User: The target is a DUF2116 family Zn-ribbon domain-containing protein.

Target sequence: MSRLCLNCNEPVLGRTDKKFCTDFCRNIFNNRKNQCENLCIKETNKILKKNHSILTGIAAGKRKKIKKTELERMGFNFCFHTGIQTKKGKTQFVCYDKGFMFSGEDTVILSEMKSQNI

Starting minibinder: SRAAFDNMRERIAVMRELDPDDPDYHAKLDRLMARVDRYEAIYAEQPGDQEFLDRAEDAFNAAYVRYFNANQ

A model of the two together, with the target as the first chain:
């Protein structure tokens, strides 16, 4: 009576390690979990792809510096990157093959990244 | 949502401000603007289609990268 199905909250009969009343409930529960995980990955990739496209366009204009406010206007998300590294004692953020680094209060310095190390 | 297309247009506007003197650069931005107009027209036929919005944003970002990488 104190054991309930993780999916439907009905009593689970049988062995004490049984977590679902049927295979159907187990499949629904696992599908719901996997769907949520896929949404998190999809949203993260969307933000990273947007950031990368923004940096690509600026680099094509041959600019090495941009105002932080200009990146904000484009919807750049400073919290999302694919990595961090140290360059001459300063923190550089990595977004695939592009880099950005904060300089002072209002400036972002852009760079190209090397080939991957796989 | 109309907010996604407004952001795409704002991105293009900022890029125009950064490099006002390069005709090839501005031609690429014009091509991107035409894509935004097309995506919005399609979305207007079925408002609220989040799957279409996600695909349109992905296609826009991919085209953005493709157009600007062609000359580097």
């Amino acid at each position: 009576m104190s054991r309930l199905c993780l999916n439907c909250n009905e009593p689970v009969l049988g062995r004490t390690d049984k977590k679902f009343c049927t295979d159907f409930c187990r499949n629904i529960f696992n599908n719901r979990k996997n769907q949520c995980e896929n949404l998190c990955i999809k949203e993260t990739n969307k933000i990273l792809k947007k950031n990368h496209s923004i940096l690509t366009g600026i680099a094509a204009g041959k600019r090495k510096k941009i105002k932080k406010t200009e990146l904000e206007r484009m919807g750049f998300n400073f919290c999302f990157h694919t990595g961090i590294q140290t360059k001459k004692g300063k923190t550089q953020f990595v977004c695939y093959d592009k880099g950005f680094m904060f300089s002072g209060e209002d400036t972002v310095i852009l760079s190209e990244m090397k080939s991957q190390n796989i | 949502s109309r907010a996604a297309f407004d952001n795409m247009r704002e991105r293009i506007a900022v890029m125009r401000e950064l490099d006002p003197d390069d005709p090839d650069y501005h031609a690429k931005l014009d091509r991107l603007m035409a894509r935004v107009d097309r995506y919005e027209a399609i979305y207007a036929e079925q408002p609220g289609d989040q799957e279409f919005l996600d695909r349109a944003e992905d296609a826009f970002n991919a085209a953005y990268v493709r157009y600007f990488n062609a000359n580097q």

All structures and binding outcomes here are computed predictions, not measurements.

Quick check on binder substitutions R11Q and D19N: gain, loss, or wash?

Reply: A predicted wash, so the starting sequence remains the template, the design on which substitutions are made. In helix 1, Q11 keeps the arginine's hydrogen bond to target S53 and its packing against I54 and M74, while trading packing on target K50 for a hydrogen bond. Binder loop residue 19 grazes target G61 either way.

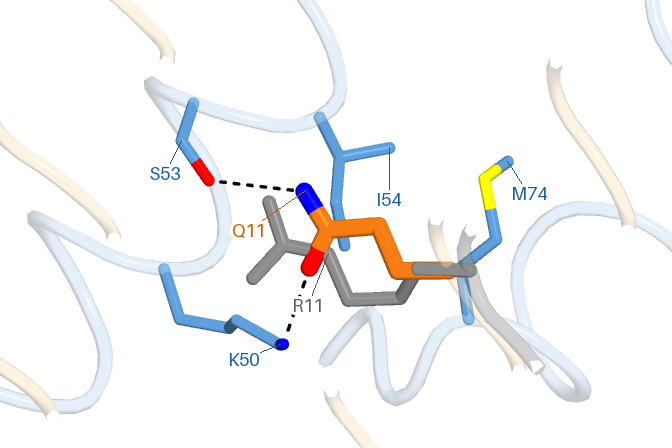
R11Q, with the old side chain gray, the new one orange, and target K50, S53, I54 and M74 blue. These views use one predicted model apiece and draw its polar contacts as dashes; only those that persist from model to model count as bonds in the text.

User: Are E10D and N61Y a help, a hindrance, or neither?

Reply: A large predicted hindrance. In the template, E10 forms a salt bridge with target R73, and N61 in helix 3 sits against target K50 and S53, hydrogen-bonding to the serine. The new design has no reliable pose. Aspartate may fall short or tyrosine may crowd the site, but neither is tested alone.

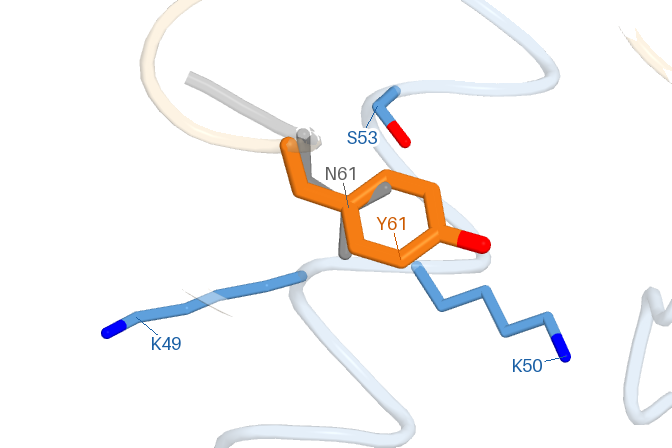
N61Y beside target K49, K50 and S53.

User: Your verdict on V65Y with N71D: tighter, looser, or the same?

Reply: Looser, as modelled. Binder V65 nestles among target H52, S53 and T56, whereas tyrosine keeps only T56. Binder Y25 also loses its hydrogen bond to the target backbone. Binder loop residue 71 makes no steady contact in either form, so the bulky ring may be disturbing the fit.

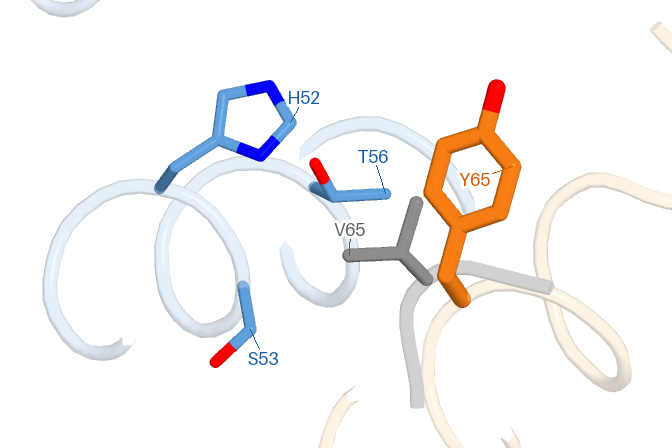
V65Y beside target H52, S53 and T56.

User: Y25F and F68L: gain, loss, or wash?

Reply: A large predicted loss. Y25, in binder helix 2, hydrogen-bonds to the backbone of target G57 and covers A60 and G61; phenylalanine makes no lasting contact here. Binder F68 spans target T56, G57 and A60, while leucine reaches only G57. Glycine and alanine leave the backbone exposed, which probably suits broad rings and a hydroxyl.

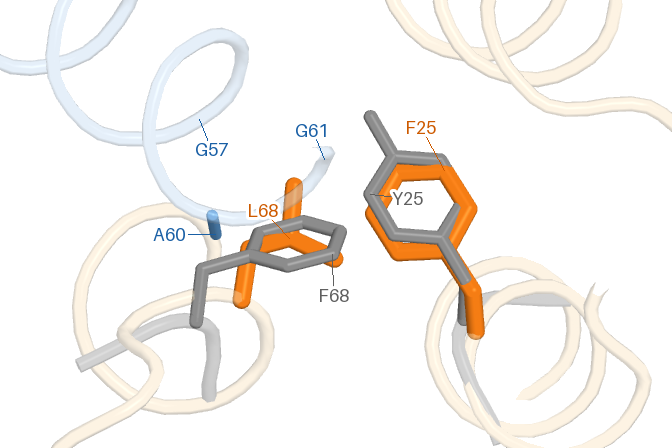
Y25F and F68L near target G57, A60 and G61, with the old binder laid onto the new pose.

User: Do M15F and V65Y help, hinder, or neither?

Reply: They are predicted to hinder greatly. F15 in helix 1 meets the same target residues as methionine: G57, I58 and M74. Binder Y65 loses valine's contact with target S53, and binder N61 comes off target K50. The rings may be too bulky, though these modest contact changes hardly explain so large a drop.

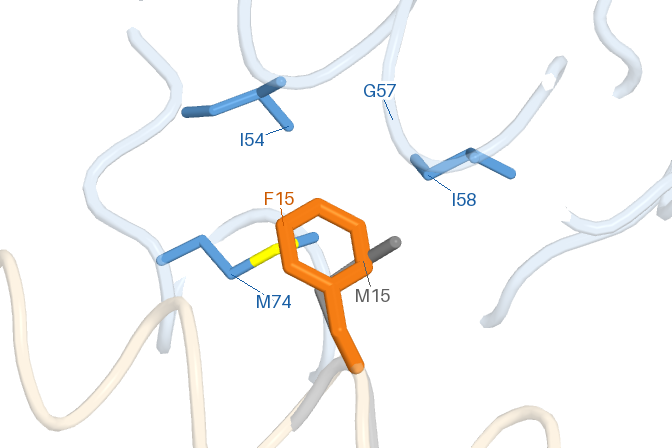
M15F among target I54, G57, I58 and M74.

User: N7S with Y25F: tighter, looser, or the same?

Reply: Predicted binding is looser. Binder N7 hydrogen-bonds to target K50 and the backbone of M74, while the shorter serine only brushes K50. Binder F25 still covers target A60 and G61 this time, but lacks the hydroxyl that bonded to G57. Both substitutions remove hydrogen bonds, so either could contribute.

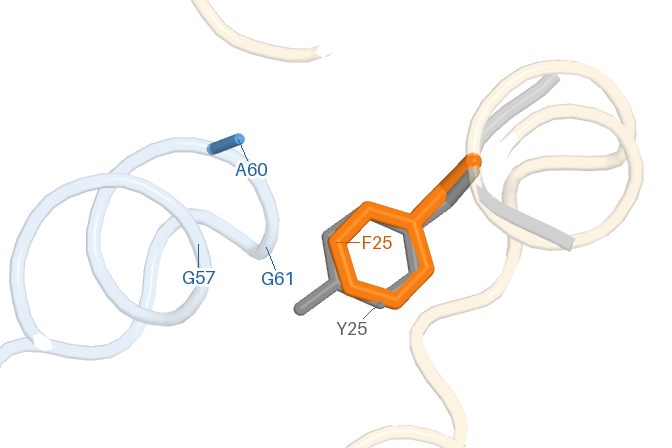
Y25F near target G57, A60 and G61, with the old binder laid onto the new pose.

User: Quick check on E57Q and N61E: gain, loss, or wash?

Reply: A computed loss. Neutral Q57 gives up the salt bridge to target K46. Binder E61 keeps the hydrogen bond to target S53 but no longer packs against it, and binder D58 loses its salt bridge to target K49. This lysine-rich stretch probably needs acids in the right places, so moving a charge is no even trade.

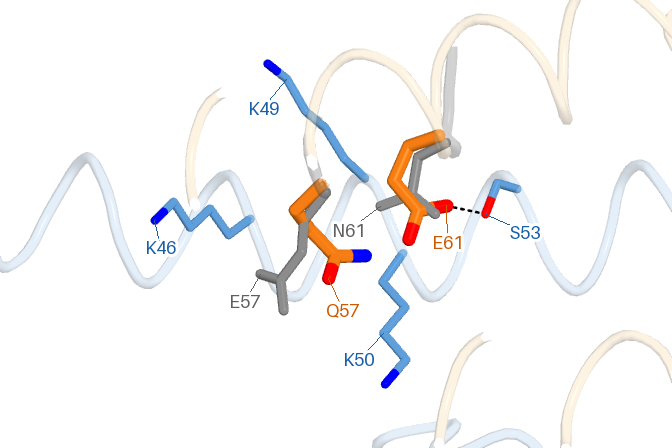
E57Q and N61E beside target K46, K49, K50 and S53.

User: Would you call L18I with N61R a help, a hindrance, or neither?

Reply: A major hindrance, by prediction. The template's L18 rests against target R63 and I66, but this design cannot be placed with confidence. Arginine at binder position 61 would bring length and positive charge close to target K50, a plausible problem, although the branching of isoleucine could matter too.

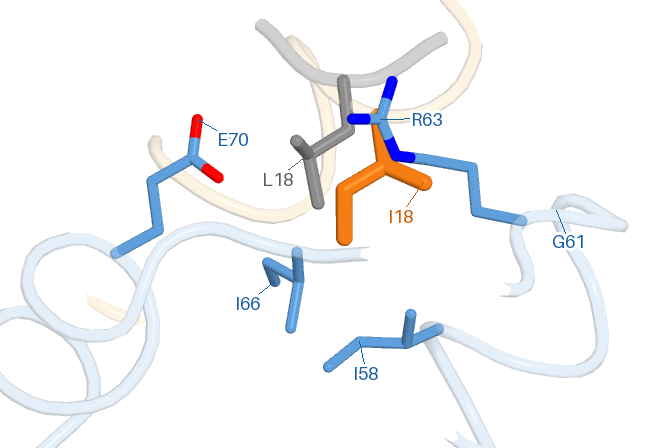
L18I near target I58, R63 and I66, with the variant laid onto the earlier design's pose.

User: Give a verdict on N61D and Y64I: tighter, looser, or the same?

Reply: Tighter in the prediction, and this design becomes the template. Binder D61 keeps asparagine's packing on target K50 and S53 and the hydrogen bond to S53, adding negative charge near the lysine without extra bulk. Binder Y64 lay against target S53 and G57, which isoleucine only skims. The charge is a plausible explanation, but the credit belongs to the pair.

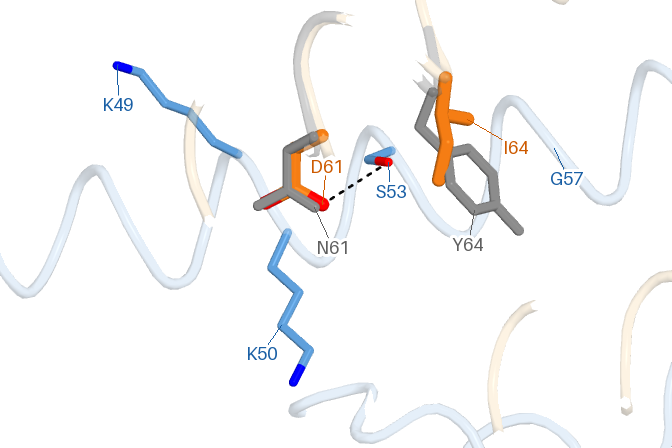
N61D and Y64I beside target K49, K50, S53 and G57.

User: E45A and D61F: gain, loss, or wash?

Reply: A heavy predicted loss. E45 in binder helix 2 has no steady target contact, whereas D61F replaces the small polar partner of target S53 with a large nonpolar ring. No dependable pose emerges, as with tyrosine and arginine there, which suggests limited room at position 61.

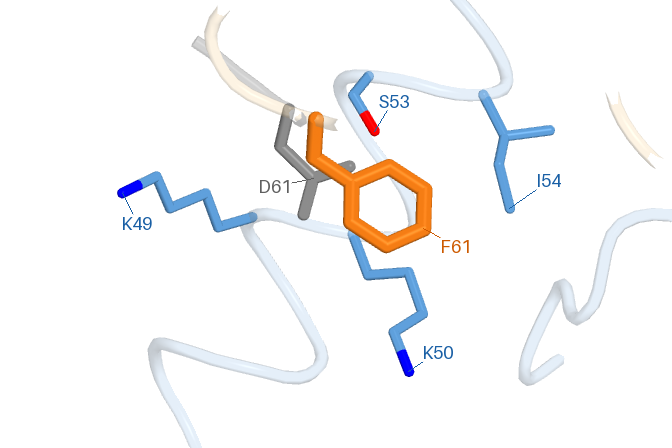
D61F beside target K49, K50, S53 and I54.

User: Are R11L and E17W a help, a hindrance, or neither?

Reply: A large hindrance, as computed. Binder L11 lies against target I54 and M74 but cannot make arginine's hydrogen bond to S53. Binder W17 forfeits the salt bridge to target R73 and merely grazes R63 and E70. Binder N7 loses its hydrogen bonds too. Both substitutions relieve like-charge pairings, but the lost polar contacts apparently matter more.

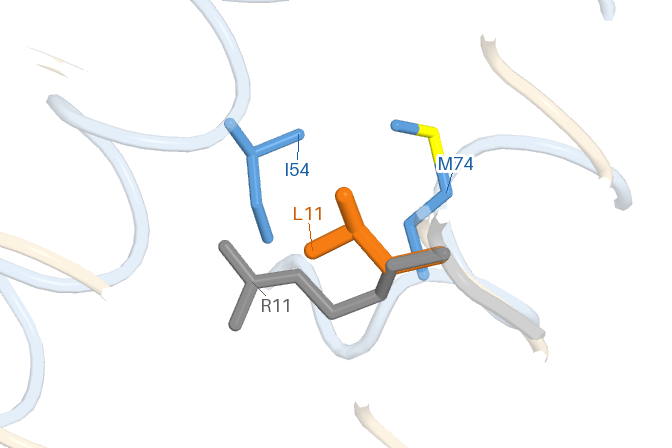
R11L near target I54 and M74, with the old binder laid onto the new pose.

User: D19K with V65T: tighter, looser, or the same?

Reply: Much looser, as modelled. Binder K19 touches target G61 as aspartate does in the template. Binder V65 packs against target H52, but the more polar threonine hardly engages it. Farther off, binder M15, L18 and Y25 lose contacts with target M74, I66 and G57 respectively, suggesting a wider disturbance.

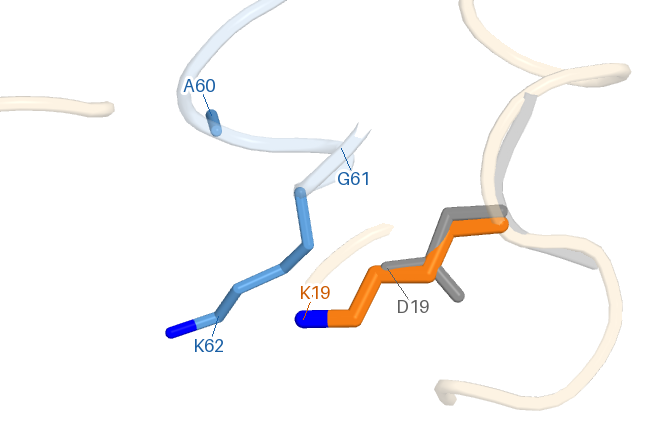
D19K near target A60, G61 and K62, with the old binder laid onto the new pose.

User: Quick check on R2N and D19N: gain, loss, or wash?

Reply: A predicted gain, so both join N61D and Y64I in the template. Binder residue 2 has no steady target contact before or after. Binder N19 only brushes target G61 and R63, where aspartate packed on G61, and binder F68 regains target G57. These contacts do not clearly explain the gain, and D19N earlier made a wash alongside R11Q.

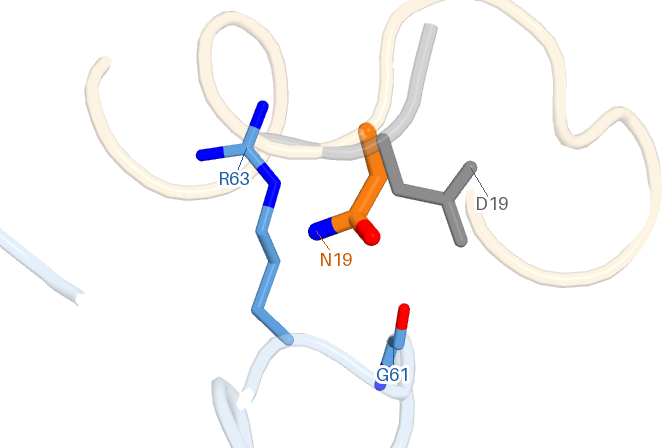
D19N beside target G61 and R63.

User: Do E10W and L18Y help, hinder, or neither?

Reply: They are expected to hinder. Binder W10 lies against target R73 and M74 but cannot form glutamate's salt bridge. Binder Y18 keeps leucine's packing on target I58 and I66, while a backbone hydrogen bond to R63 gives way to packing. Binder R11, V14 and M15 each lose some contact, so the rings may displace their neighbors.

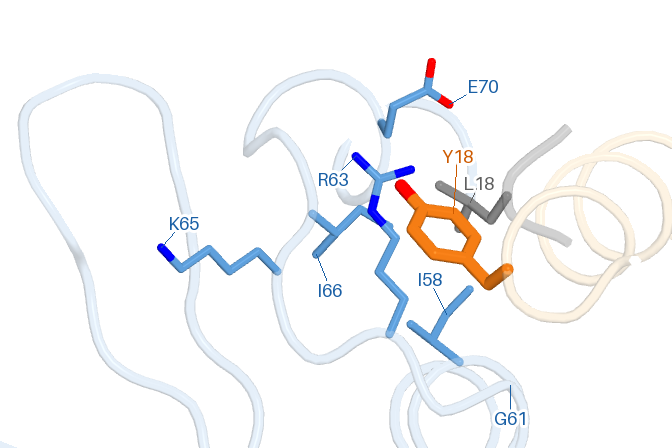
L18Y near target I58, R63 and I66.

User: Your verdict on L18K and N19L: tighter, looser, or the same?

Reply: Far looser, by prediction. Without a trustworthy pose, the new contacts are unknown. Lysine would put a charge where binder L18 meets the nonpolar target residues I58 and I66, probably a poor match. Leucine at the lightly engaged loop position 19 may also play a part.

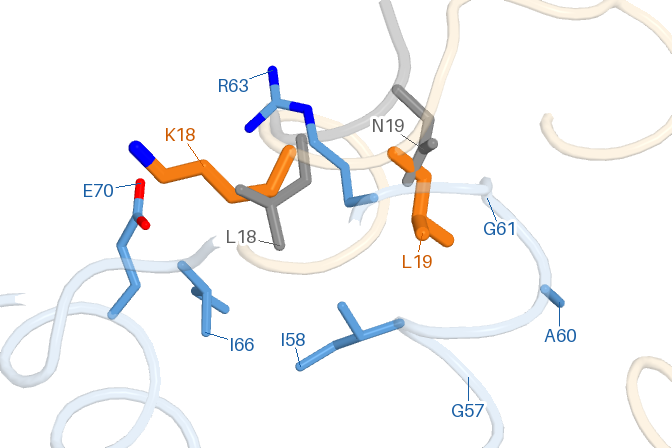
L18K and N19L near target I58, G61, R63 and I66, with the variant laid onto the earlier design's pose.

User: Y25S and E57L: gain, loss, or wash?

Reply: A large computed loss. Neither new residue holds a steady contact. Serine gives up tyrosine's hydrogen bond to target G57 and its cover over A60 and G61, while leucine drops the salt bridge to target K46. The binder adopts a different pose, perhaps because separate anchors vanish together.

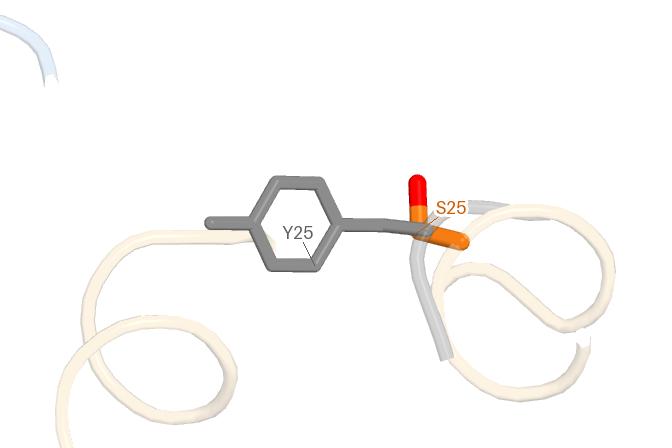
Y25S, with the old binder laid onto the new pose and no target residue close enough to draw.

User: Is I64S with F68I a help, a hindrance, or neither?

Reply: A strong predicted hindrance. Binder I64 skims target S53, T56 and G57, and serine skims only S53. Binder I68 still meets target G57 and A60, while binder V65 shifts from target H52 to S53 and T56. Smaller side chains may cover this surface less well, but the contacts explain the drop only partly.

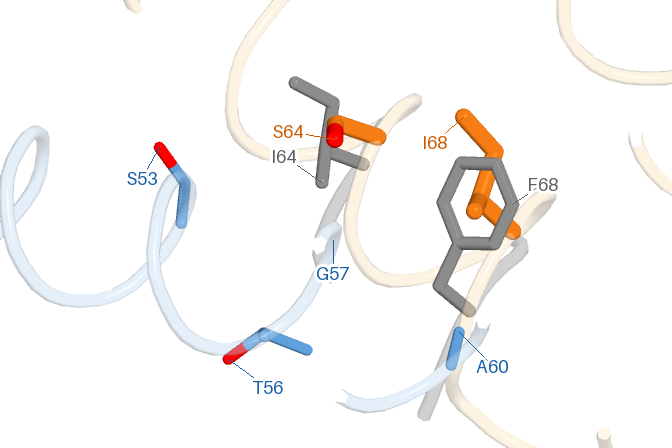
I64S and F68I beside target S53, T56, G57 and A60.

User: V14H with V65T: tighter, looser, or the same?

Reply: Modelled binding is much looser. Binder H14 touches target R73 and M74 as valine does, but binder N7 loses its hydrogen bonds and E10 stops packing on target R73, possibly because histidine needs more room. Threonine at binder position 65 again makes only glancing contact with target H52 and T56.

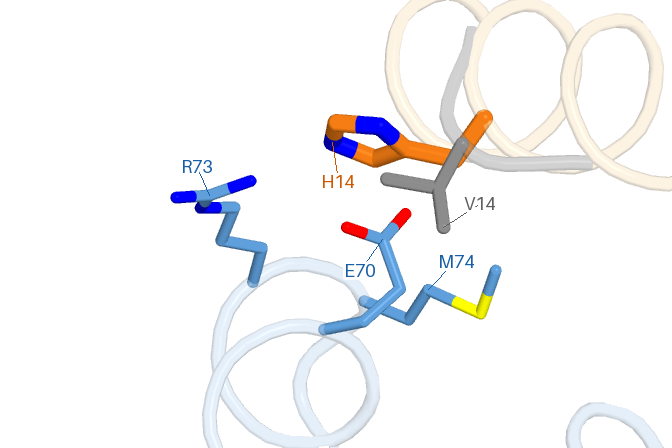
V14H beside target E70, R73 and M74.

User: Which design is best overall, and what does this target want?

Reply: The template carrying R2N, D19N, N61D and Y64I. It is predicted to be far better than the start, with a confidently modelled interface.

Final sequence: SNAAFDNMRERIAVMRELNPDDPDYHAKLDRLMARVDRYEAIYAEQPGDQEFLDRAEDAFDAAIVRYFNANQ

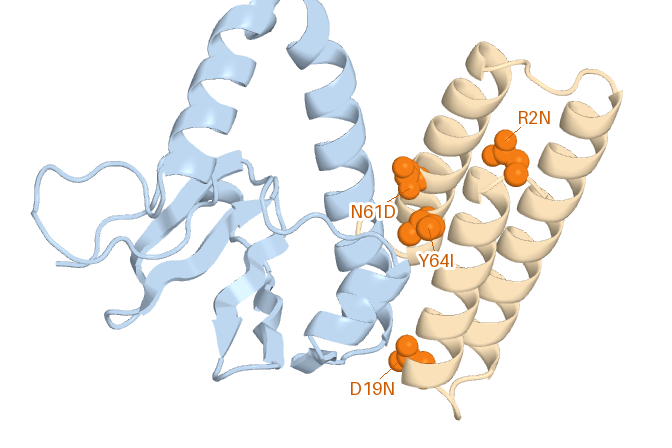
The whole final complex, with the target pale blue, the binder pale orange, and side chains that differ from the start as orange spheres.

Because substitutions come in pairs, preferences at single positions are inferences. In binder helix 1, the predictions favor moderately sized nonpolar residues, V14, M15 and L18, over the target patch formed by I58, I66 and M74. Around them, they favor acidic E10 and E17 facing target R73, N7 bonding to target K50 and M74, and a hydrogen-bonding residue at 11, arginine or apparently glutamine, for target S53.

Over the target's G57, A60 and G61, they favor the rings of binder Y25 and F68, including the tyrosine hydroxyl. In helix 3, they favor acidic D54 and E57 near target K46, valine at 65 against target H52, and a short polar residue at 61 for target K50 and S53, with aspartate in the best design.

The predictions argue against long or bulky residues at binder position 61, tyrosine or threonine at 65, rings at 14, 15 or 18, a charge at 18, smaller side chains at 25 or 68, and giving up the salt bridges to target K46 and R73.